# Fitting a minibinder to OLC1v1028073C3

The surface we want to cover is built largely from loops, with a hydrophobic patch flanked by acidic side chains and lysines. It belongs to OLC1v1028073C3, a protein from Pentapetalae, and our binder is a helical chain of 94 residues.

The target: MGANVSTWQEPNGSSLPPSQKKPQVIAFHSSAKWKVHFEALKQTSKLIVIDFTASWCGPCRYIEPAIYEFAAKYTDVEFVKIDVDELEDVAEEFGVQAMPTFILIKQGKQLDKIVGAKKEELQKKIEKHRV

The starting binder: SRRRRLMRIIRRILRIVRRILRIVRRILRRYVRENGLSDDLLDDVDDLFDDLDDFVDDFVEEVADLNIDELTVSFKFYLYVIVSRIRRMIRKLQ

The predicted pose of the binder on its target:
């Protein structure tokens, strides 16, 4: 119950302490809410890590604990989870062809893309781009 | 290796998918014309199948270094995306 990030909705314009009041990984269930959130983040210098995932994806499940570990460690980075079945238009917009796919964006510009459950490569790219 | 065999099978299937996409494109374009639908819808059909051709062309490179489990789920997702996009276009034309 307390570990379910799906119960937390978007922080609508509020300024929250990074570590205390919001889930480590924000799941979006509406394309409209994702787009509002994404446009707002373009106005910041924050790195966004988008995890394109699906419930039937075994490799996505294997890397998931690492994603939550990274979110706890890199509190200056926005971690987002998008289910490709639920938000097909968002996955299509980003050109997702393989699972899992992680896209690293800052100020609306794609900086890197990691295809596959590559924990070490993902961590290196996050470290590189969060500064 | 099993991955190499799987990739050979996938490449063969992709050649078949390309042929099917050409046929479905022709069928949908004919449907638009025969039903007097707008030229905007013809453009939409052509845009979709241009995108799907790119999607097919890009797949092998996208999955080049994935392990067999990742390749398997990615190919399943890939086929689902193609079918889903064509289904959505068909609904739009109806």
């Amino acid at each position: 119950m307390g570990a379910n990030v799906s119960t937390w909705q978007e922080p609508n314009g509020s300024s929250l302490p990074p570590s205390q009041k919001k889930p480590q990984v924000i799941a979006f269930h509406s394309s409209a809410k994702w787009k509002v959130h994404f446009e707002a983040l373009k106005q910041t210098s924050k790195l966004i890590v988008i995890d394109f995932t699906a419930s039937w994806c075994g490799p996505c499940r294997y890397i998931e604990p690492a994603i939550y570990e990274f979110a706890a460690k890199y509190t200056d980075v926005e971690f987002v989870k998008i289910d490709v079945d639920e938000l097909e238009d968002v996955a299509e917009e980003f050109g997702v062809q393989a699972m899992p796919t992680f896209i690293l964006i800052k100020q609306g510009k794609q900086l890197d893309k990691i295809v596959g459950a590559k924990k070490e490569e993902l961590q290196k790219k996050i470290e590189k781009h969060r500064v | 290796s099993r991955r190499r065999r799987l990739m050979r099978i996938i490449r063969r299937i992709l050649r078949i998918v390309r042929r099917i996409l050409r046929i479905v494109r022709r069928i949908l374009r004919r449907y638009v014309r025969e039903n007097g639908l707008s030229d905007d819808l013809l453009d939409d059909v052509d845009d979709l199948f241009d995108d799907l051709d790119d999607f097919v062309d890009d797949f092998v490179e996208e999955v080049a270094d994935l392990n067999i489990d990742e390749l398997t789920v990615s190919f399943k997702f890939y086929l689902y995306v193609i079918v889903s996009r064509i289904r959505r276009m068909i609904r739009k034309l109806q």

All structures and effects here come from a structure prediction model, so real binding may differ.

At the start, the binder's third helix lays Val73 and Phe77 against target Trp56, while Glu70 and Ser74 hydrogen-bond to the target's backbone. The second helix meets target Gln97 and Lys113. Each candidate is made from the running best and compared with it.

## Phe55Gly + Glu62Tyr

We begin with Phe55Gly + Glu62Tyr, which comes out behind in the prediction. Both mutations sit in the second helix. Glycine gives up packing and a backbone hydrogen bond with target Gln97. Tyrosine still rests on Gln97 but cannot replace glutamate's salt bridge to target Lys113. Either loss could matter.

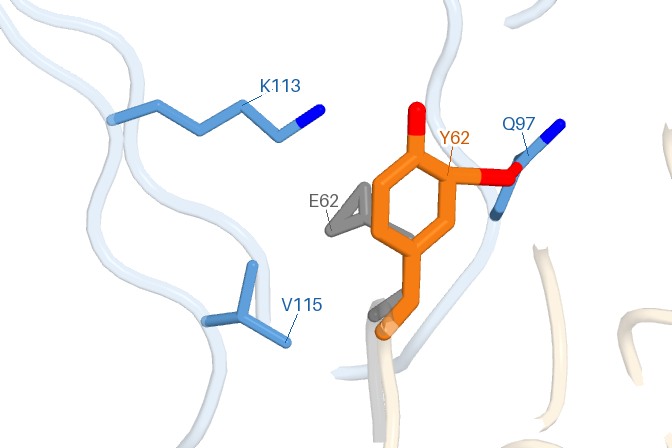
Glu62Tyr, with the old side chain gray, the new one orange, and target Gln97, Lys113 and Val115 blue. Only one of the repeated predictions is pictured each time, with dashes for its possible hydrogen bonds; the discussion ignores those that don't recur across predictions.

## Glu62Arg + Asp69Glu

Glu62Arg + Asp69Glu is expected to reduce affinity. Arginine hydrogen-bonds to target Gln97, and Glu69, in the third helix, settles against target Pro59. But a positive charge now faces target Lys113, and binder Phe55 loses its hydrogen bond, which plausibly outweighs those gains.

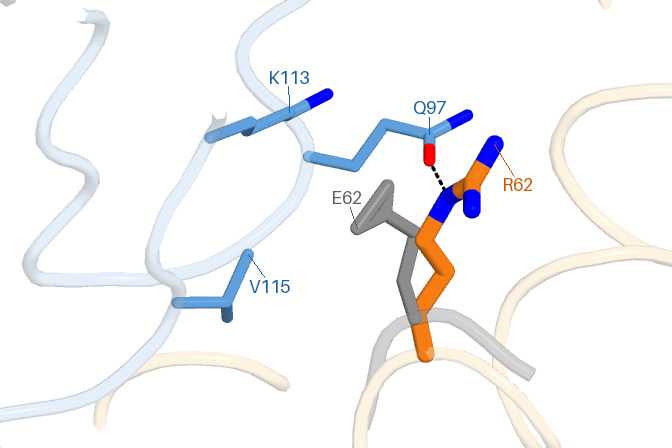
Glu62Arg beside target Gln97, Lys113 and Val115.

## Asp69Ile + Tyr80Asp

With Asp69Ile + Tyr80Asp, the candidate falls far behind in the prediction and cannot be placed reliably. Asp69 only grazes target Pro59, whereas Tyr80, farther along the third helix, hydrogen-bonds to target Glu88. Aspartate there may repel that acid.

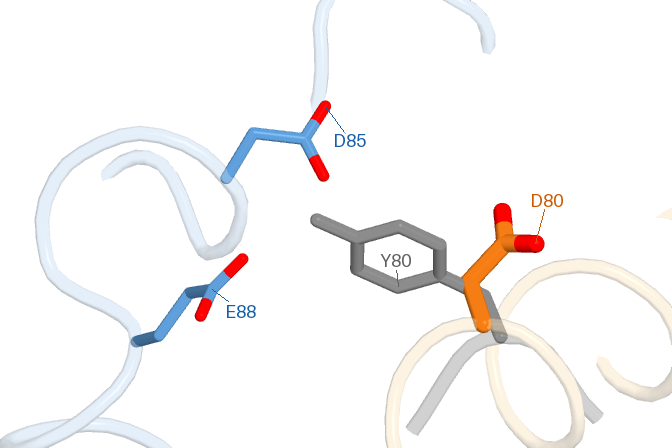
Tyr80Asp, overlaid on the earlier pose, near target Asp85 and Glu88.

## Val73His + Arg88Leu

Val73His + Arg88Leu is expected to reduce affinity sharply. In the running best, Val73 nestles against target Trp56, Cys57 and Pro59, and Arg88 pairs with target Glu88 and Glu92. No dependable complex emerges, so we can only infer that histidine crowds the patch or that the lost charge matters.

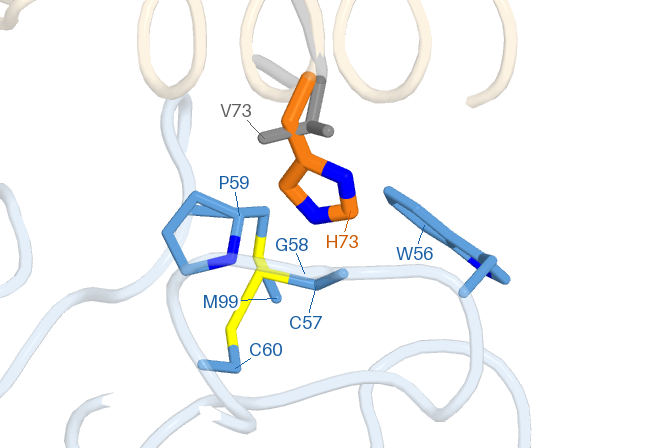
Val73His, overlaid on the earlier pose, near target Trp56, Cys57 and Pro59.

## Glu62Phe

On its own, Glu62Phe comes out far behind in the prediction. The ring keeps contact with target Gln97, but the bridge to target Lys113 disappears, as does binder Phe55's hydrogen bond. This suggests the acid matters, though the contacts don't explain why this candidate trails those carrying tyrosine or arginine.

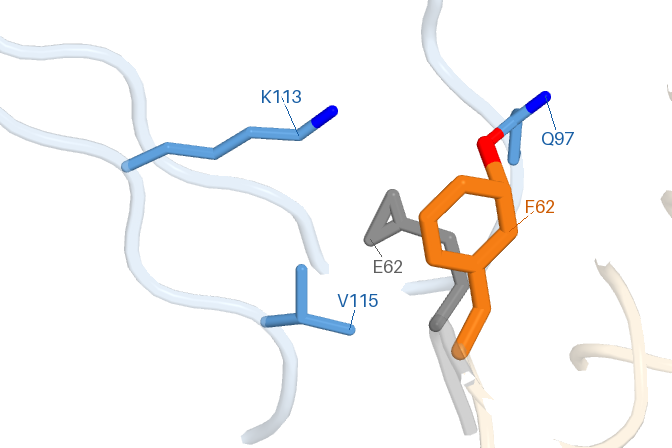
Glu62Phe beside target Gln97, Lys113 and Val115.

## Asp58Glu + Phe77Tyr

Asp58Glu + Phe77Tyr comes out ahead in the prediction and becomes the running best. Either acid at 58, in the second helix, only brushes target Gln97. Tyrosine touches the same target residues as phenylalanine: Trp56, Val84, Val96, Gln97 and Met99. The aromatic fit survives, but these unchanged contacts leave the gain unexplained.

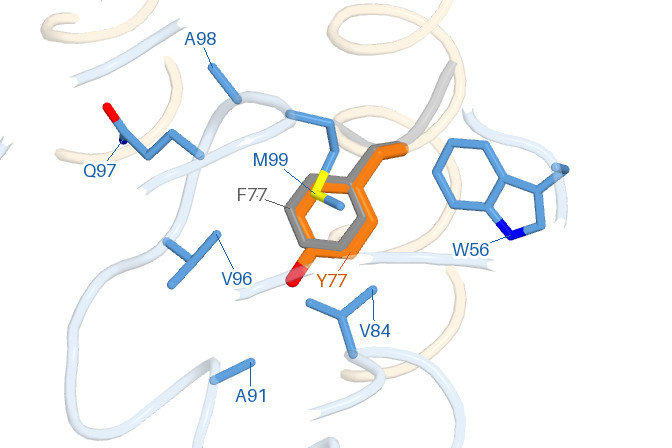
Phe77Tyr among target Trp56, Val84, Val96, Gln97 and Met99.

## Val60Leu + Tyr80Arg

Val60Leu + Tyr80Arg is expected to enhance affinity, and we carry both mutations forward. Position 60 has no lasting target contact before or after. Arginine trades tyrosine's hydrogen bond with target Glu88 for a salt bridge with target Asp85, plausibly suiting this acidic edge. Meanwhile, hydrogen bonding to target Gln97 shifts from binder Phe55 to Glu58 and Glu62. We cannot credit either mutation alone.

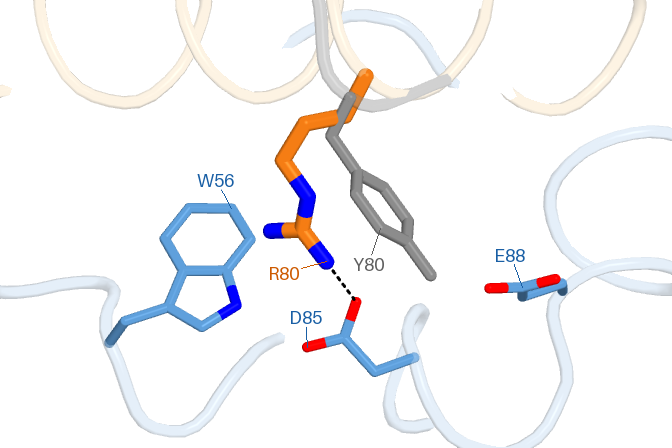
Tyr80Arg near target Trp56, Asp85 and Glu88.

## Glu62Asp + Glu70Val

The prediction puts Glu62Asp + Glu70Val far behind, with no trustworthy placement. Aspartate keeps the charge but may be too short to serve target Lys113 and Gln97. Glu70 lies against target Pro59 and Gly116 and hydrogen-bonds to the backbone of Ala117, a bond valine's side chain cannot make.

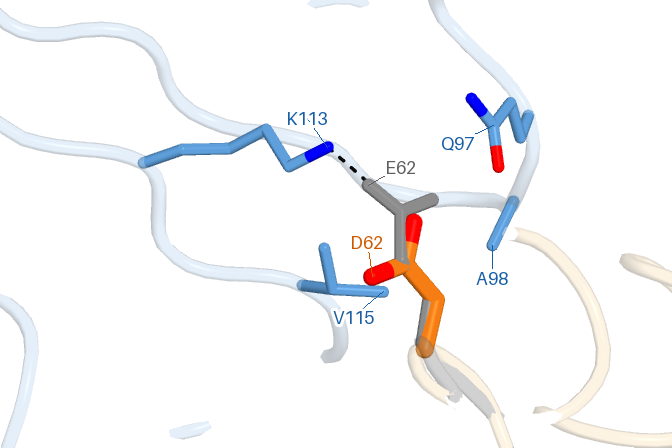
Glu62Asp beside target Gln97, Lys113 and Val115.

## Phe59Ile + Asp65Ser

For Phe59Ile + Asp65Ser, we expect greatly reduced affinity. The mutations remove a second-helix ring that leans on target Gln97 and a loop charge that pairs with target Lys118. Both could contribute, but the new arrangement is too uncertain to read.

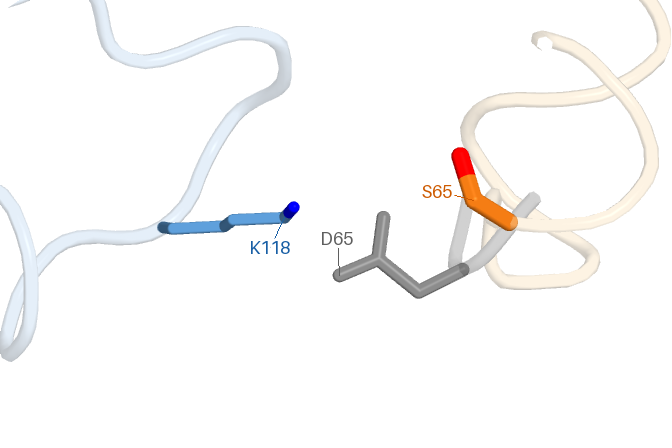
Asp65Ser near target Lys118.

## Ser74Trp + Arg88Asn

Ser74Trp + Arg88Asn lands far behind in the prediction, without a convincing complex. Little Ser74 sits against target Ala98 and hydrogen-bonds to the backbone of Met99, where tryptophan probably lacks room. Asparagine also removes the charge that pairs with target Glu92.

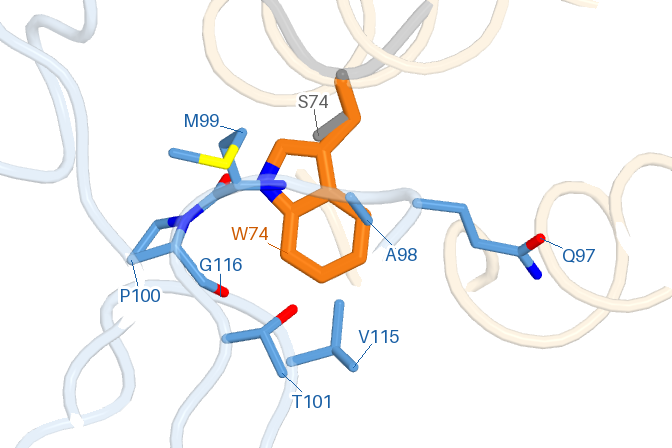
Ser74Trp, overlaid on the earlier pose, near target Ala98, Met99 and Val115.

## Phe55Gly

Phe55Gly alone is expected to enhance affinity, and it joins the running best. Target Gln97 loses the ring and hardly meets the glycine, but binder Tyr78 now rests against it. Binder Glu58 loses its hydrogen bond to Gln97, and Glu62 its packing there. Perhaps removing the ring lets the third helix sit better. In hindsight, Glu62Tyr looks the likelier burden in our first candidate, although the background differs.

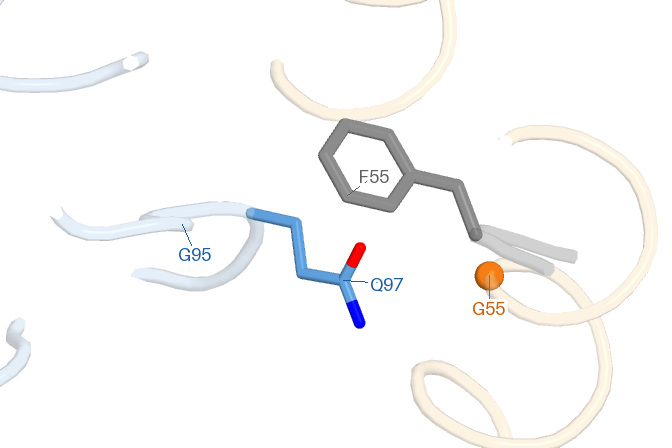
Phe55Gly beside target Gly95 and Gln97.

## Glu70Lys + Arg88Lys

Glu70Lys + Arg88Lys comes out far behind in the prediction, and its position on the target is unresolved. Lysine at 88 keeps a positive charge for target Glu92. At 70 the charge reverses, which probably breaks the hydrogen bond to target Ala117, though the two effects aren't separated.

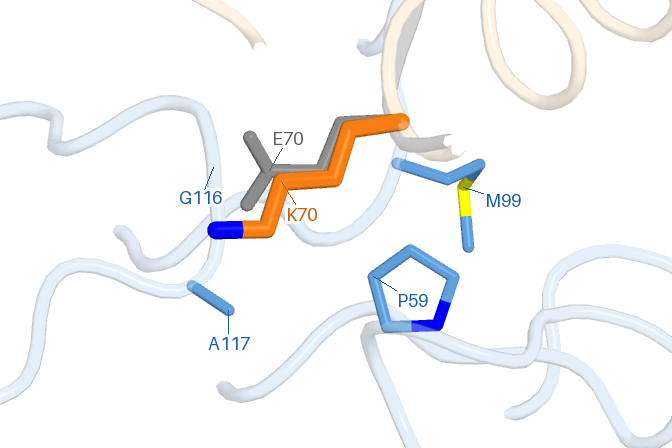
Glu70Lys near target Pro59, Gly116 and Ala117.

## Ser74Leu + Arg88Ala

Ser74Leu + Arg88Ala is expected to reduce affinity steeply, and no reliable complex appears. Leucine adds bulk and has no hydroxyl for the backbone of target Met99, while alanine cannot pair with target Glu92. Either might be responsible.

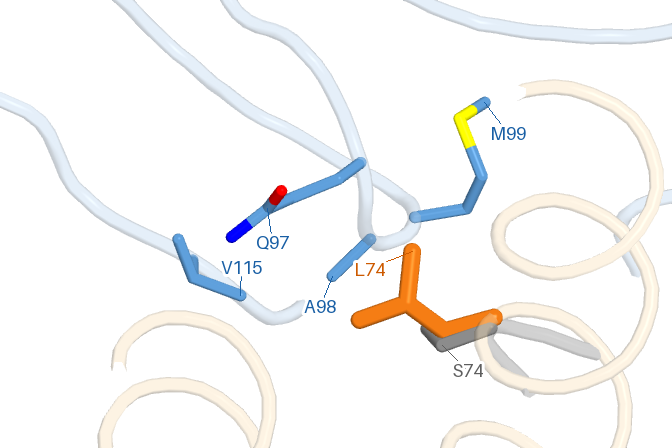
Ser74Leu, overlaid on the earlier pose, near target Ala98 and Met99.

## Tyr77Asn

The single mutation Tyr77Asn drops far behind in the prediction, leaving the binder without a settled placement. A small polar amide presumably cannot cover target Trp56, Val84, Val96 and Met99 as the ring does.

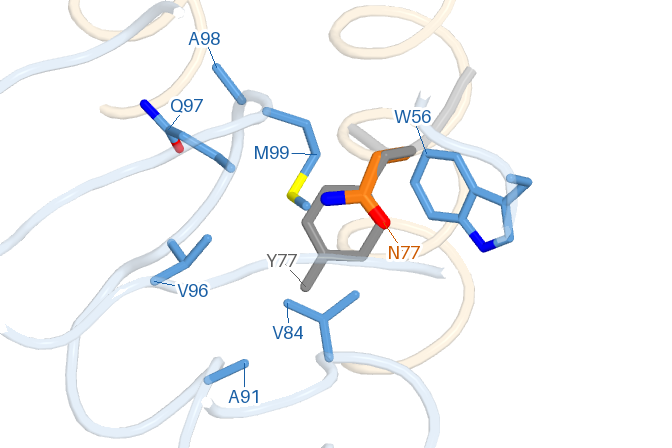
Tyr77Asn, overlaid on the earlier pose, among target Trp56, Val84, Val96 and Met99.

## Tyr77Met + Val81Leu

With Tyr77Met + Val81Leu, we expect reduced affinity. Methionine keeps tyrosine's target partners, and leucine reaches target Gln97 where valine only skims Val96. Binder Glu62 shifts its packing from target Val115 to Gln97, and binder Asp69 meets target Pro59. A flexible chain may fill the patch less well than a ring, though Leu81 could share the blame.

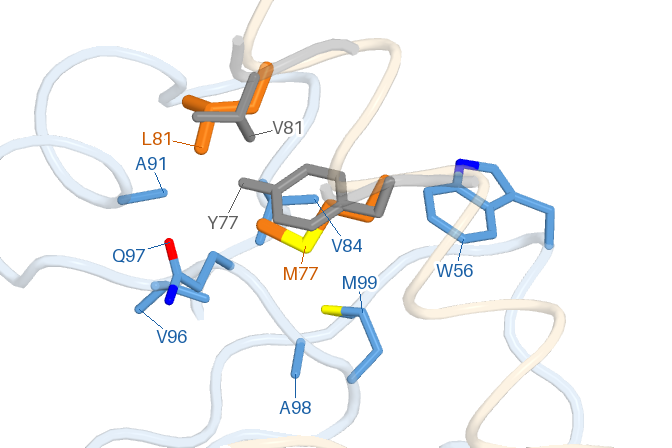
Tyr77Met + Val81Leu among target Trp56, Val96, Gln97 and Met99.

## Ser74Ile + Tyr77Gly

Ser74Ile + Tyr77Gly comes out far behind in the prediction, with no credible docking. Isoleucine puts a branched hydrocarbon where serine bonds to target Met99, and glycine probably leaves the patch around target Trp56 uncovered.

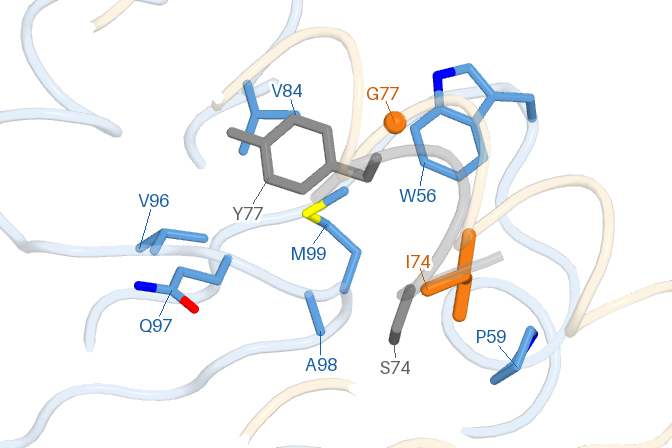
Ser74Ile + Tyr77Gly, overlaid on the earlier pose, near target Trp56, Ala98 and Met99.

## What this target wants

The overall best carries Phe55Gly + Asp58Glu + Val60Leu + Phe77Tyr + Tyr80Arg. It comes out far ahead of the start in the prediction, with a confidently modelled interface.

Its sequence: SRRRRLMRIIRRILRIVRRILRIVRRILRRYVRENGLSDDLLDDVDDLFDDLDDGVDEFLEEVADLNIDELTVSFKYYLRVIVSRIRRMIRKLQ

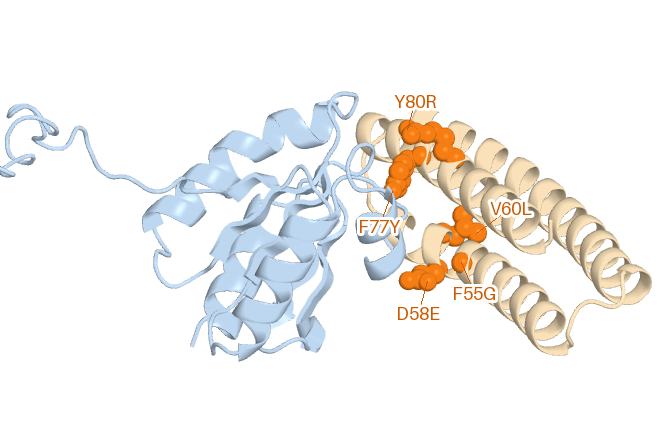
The whole final complex, with the target pale blue, the binder pale orange and side chains that differ from the start as orange spheres.

The predictions favor an aromatic ring at binder position 77, over the target's hydrophobic patch, and glutamate at 62, reaching target Lys113. Single mutations support both. Paired mutations suggest keeping compact Val73 against target Trp56, and Glu70 and small Ser74 for hydrogen bonds to the target's backbone.

Around that core, they favor complementary charges: binder Asp65 for target Lys118, Arg80 for target Asp85, and Arg85 and Arg88 for target Glu92. Binder position 55 needs no side chain. They disfavor a small polar residue at 77 or losing the acid at 62, and, less certainly, bulk at 73 or 74, replacing Glu70, and an acid facing the target's acidic edge.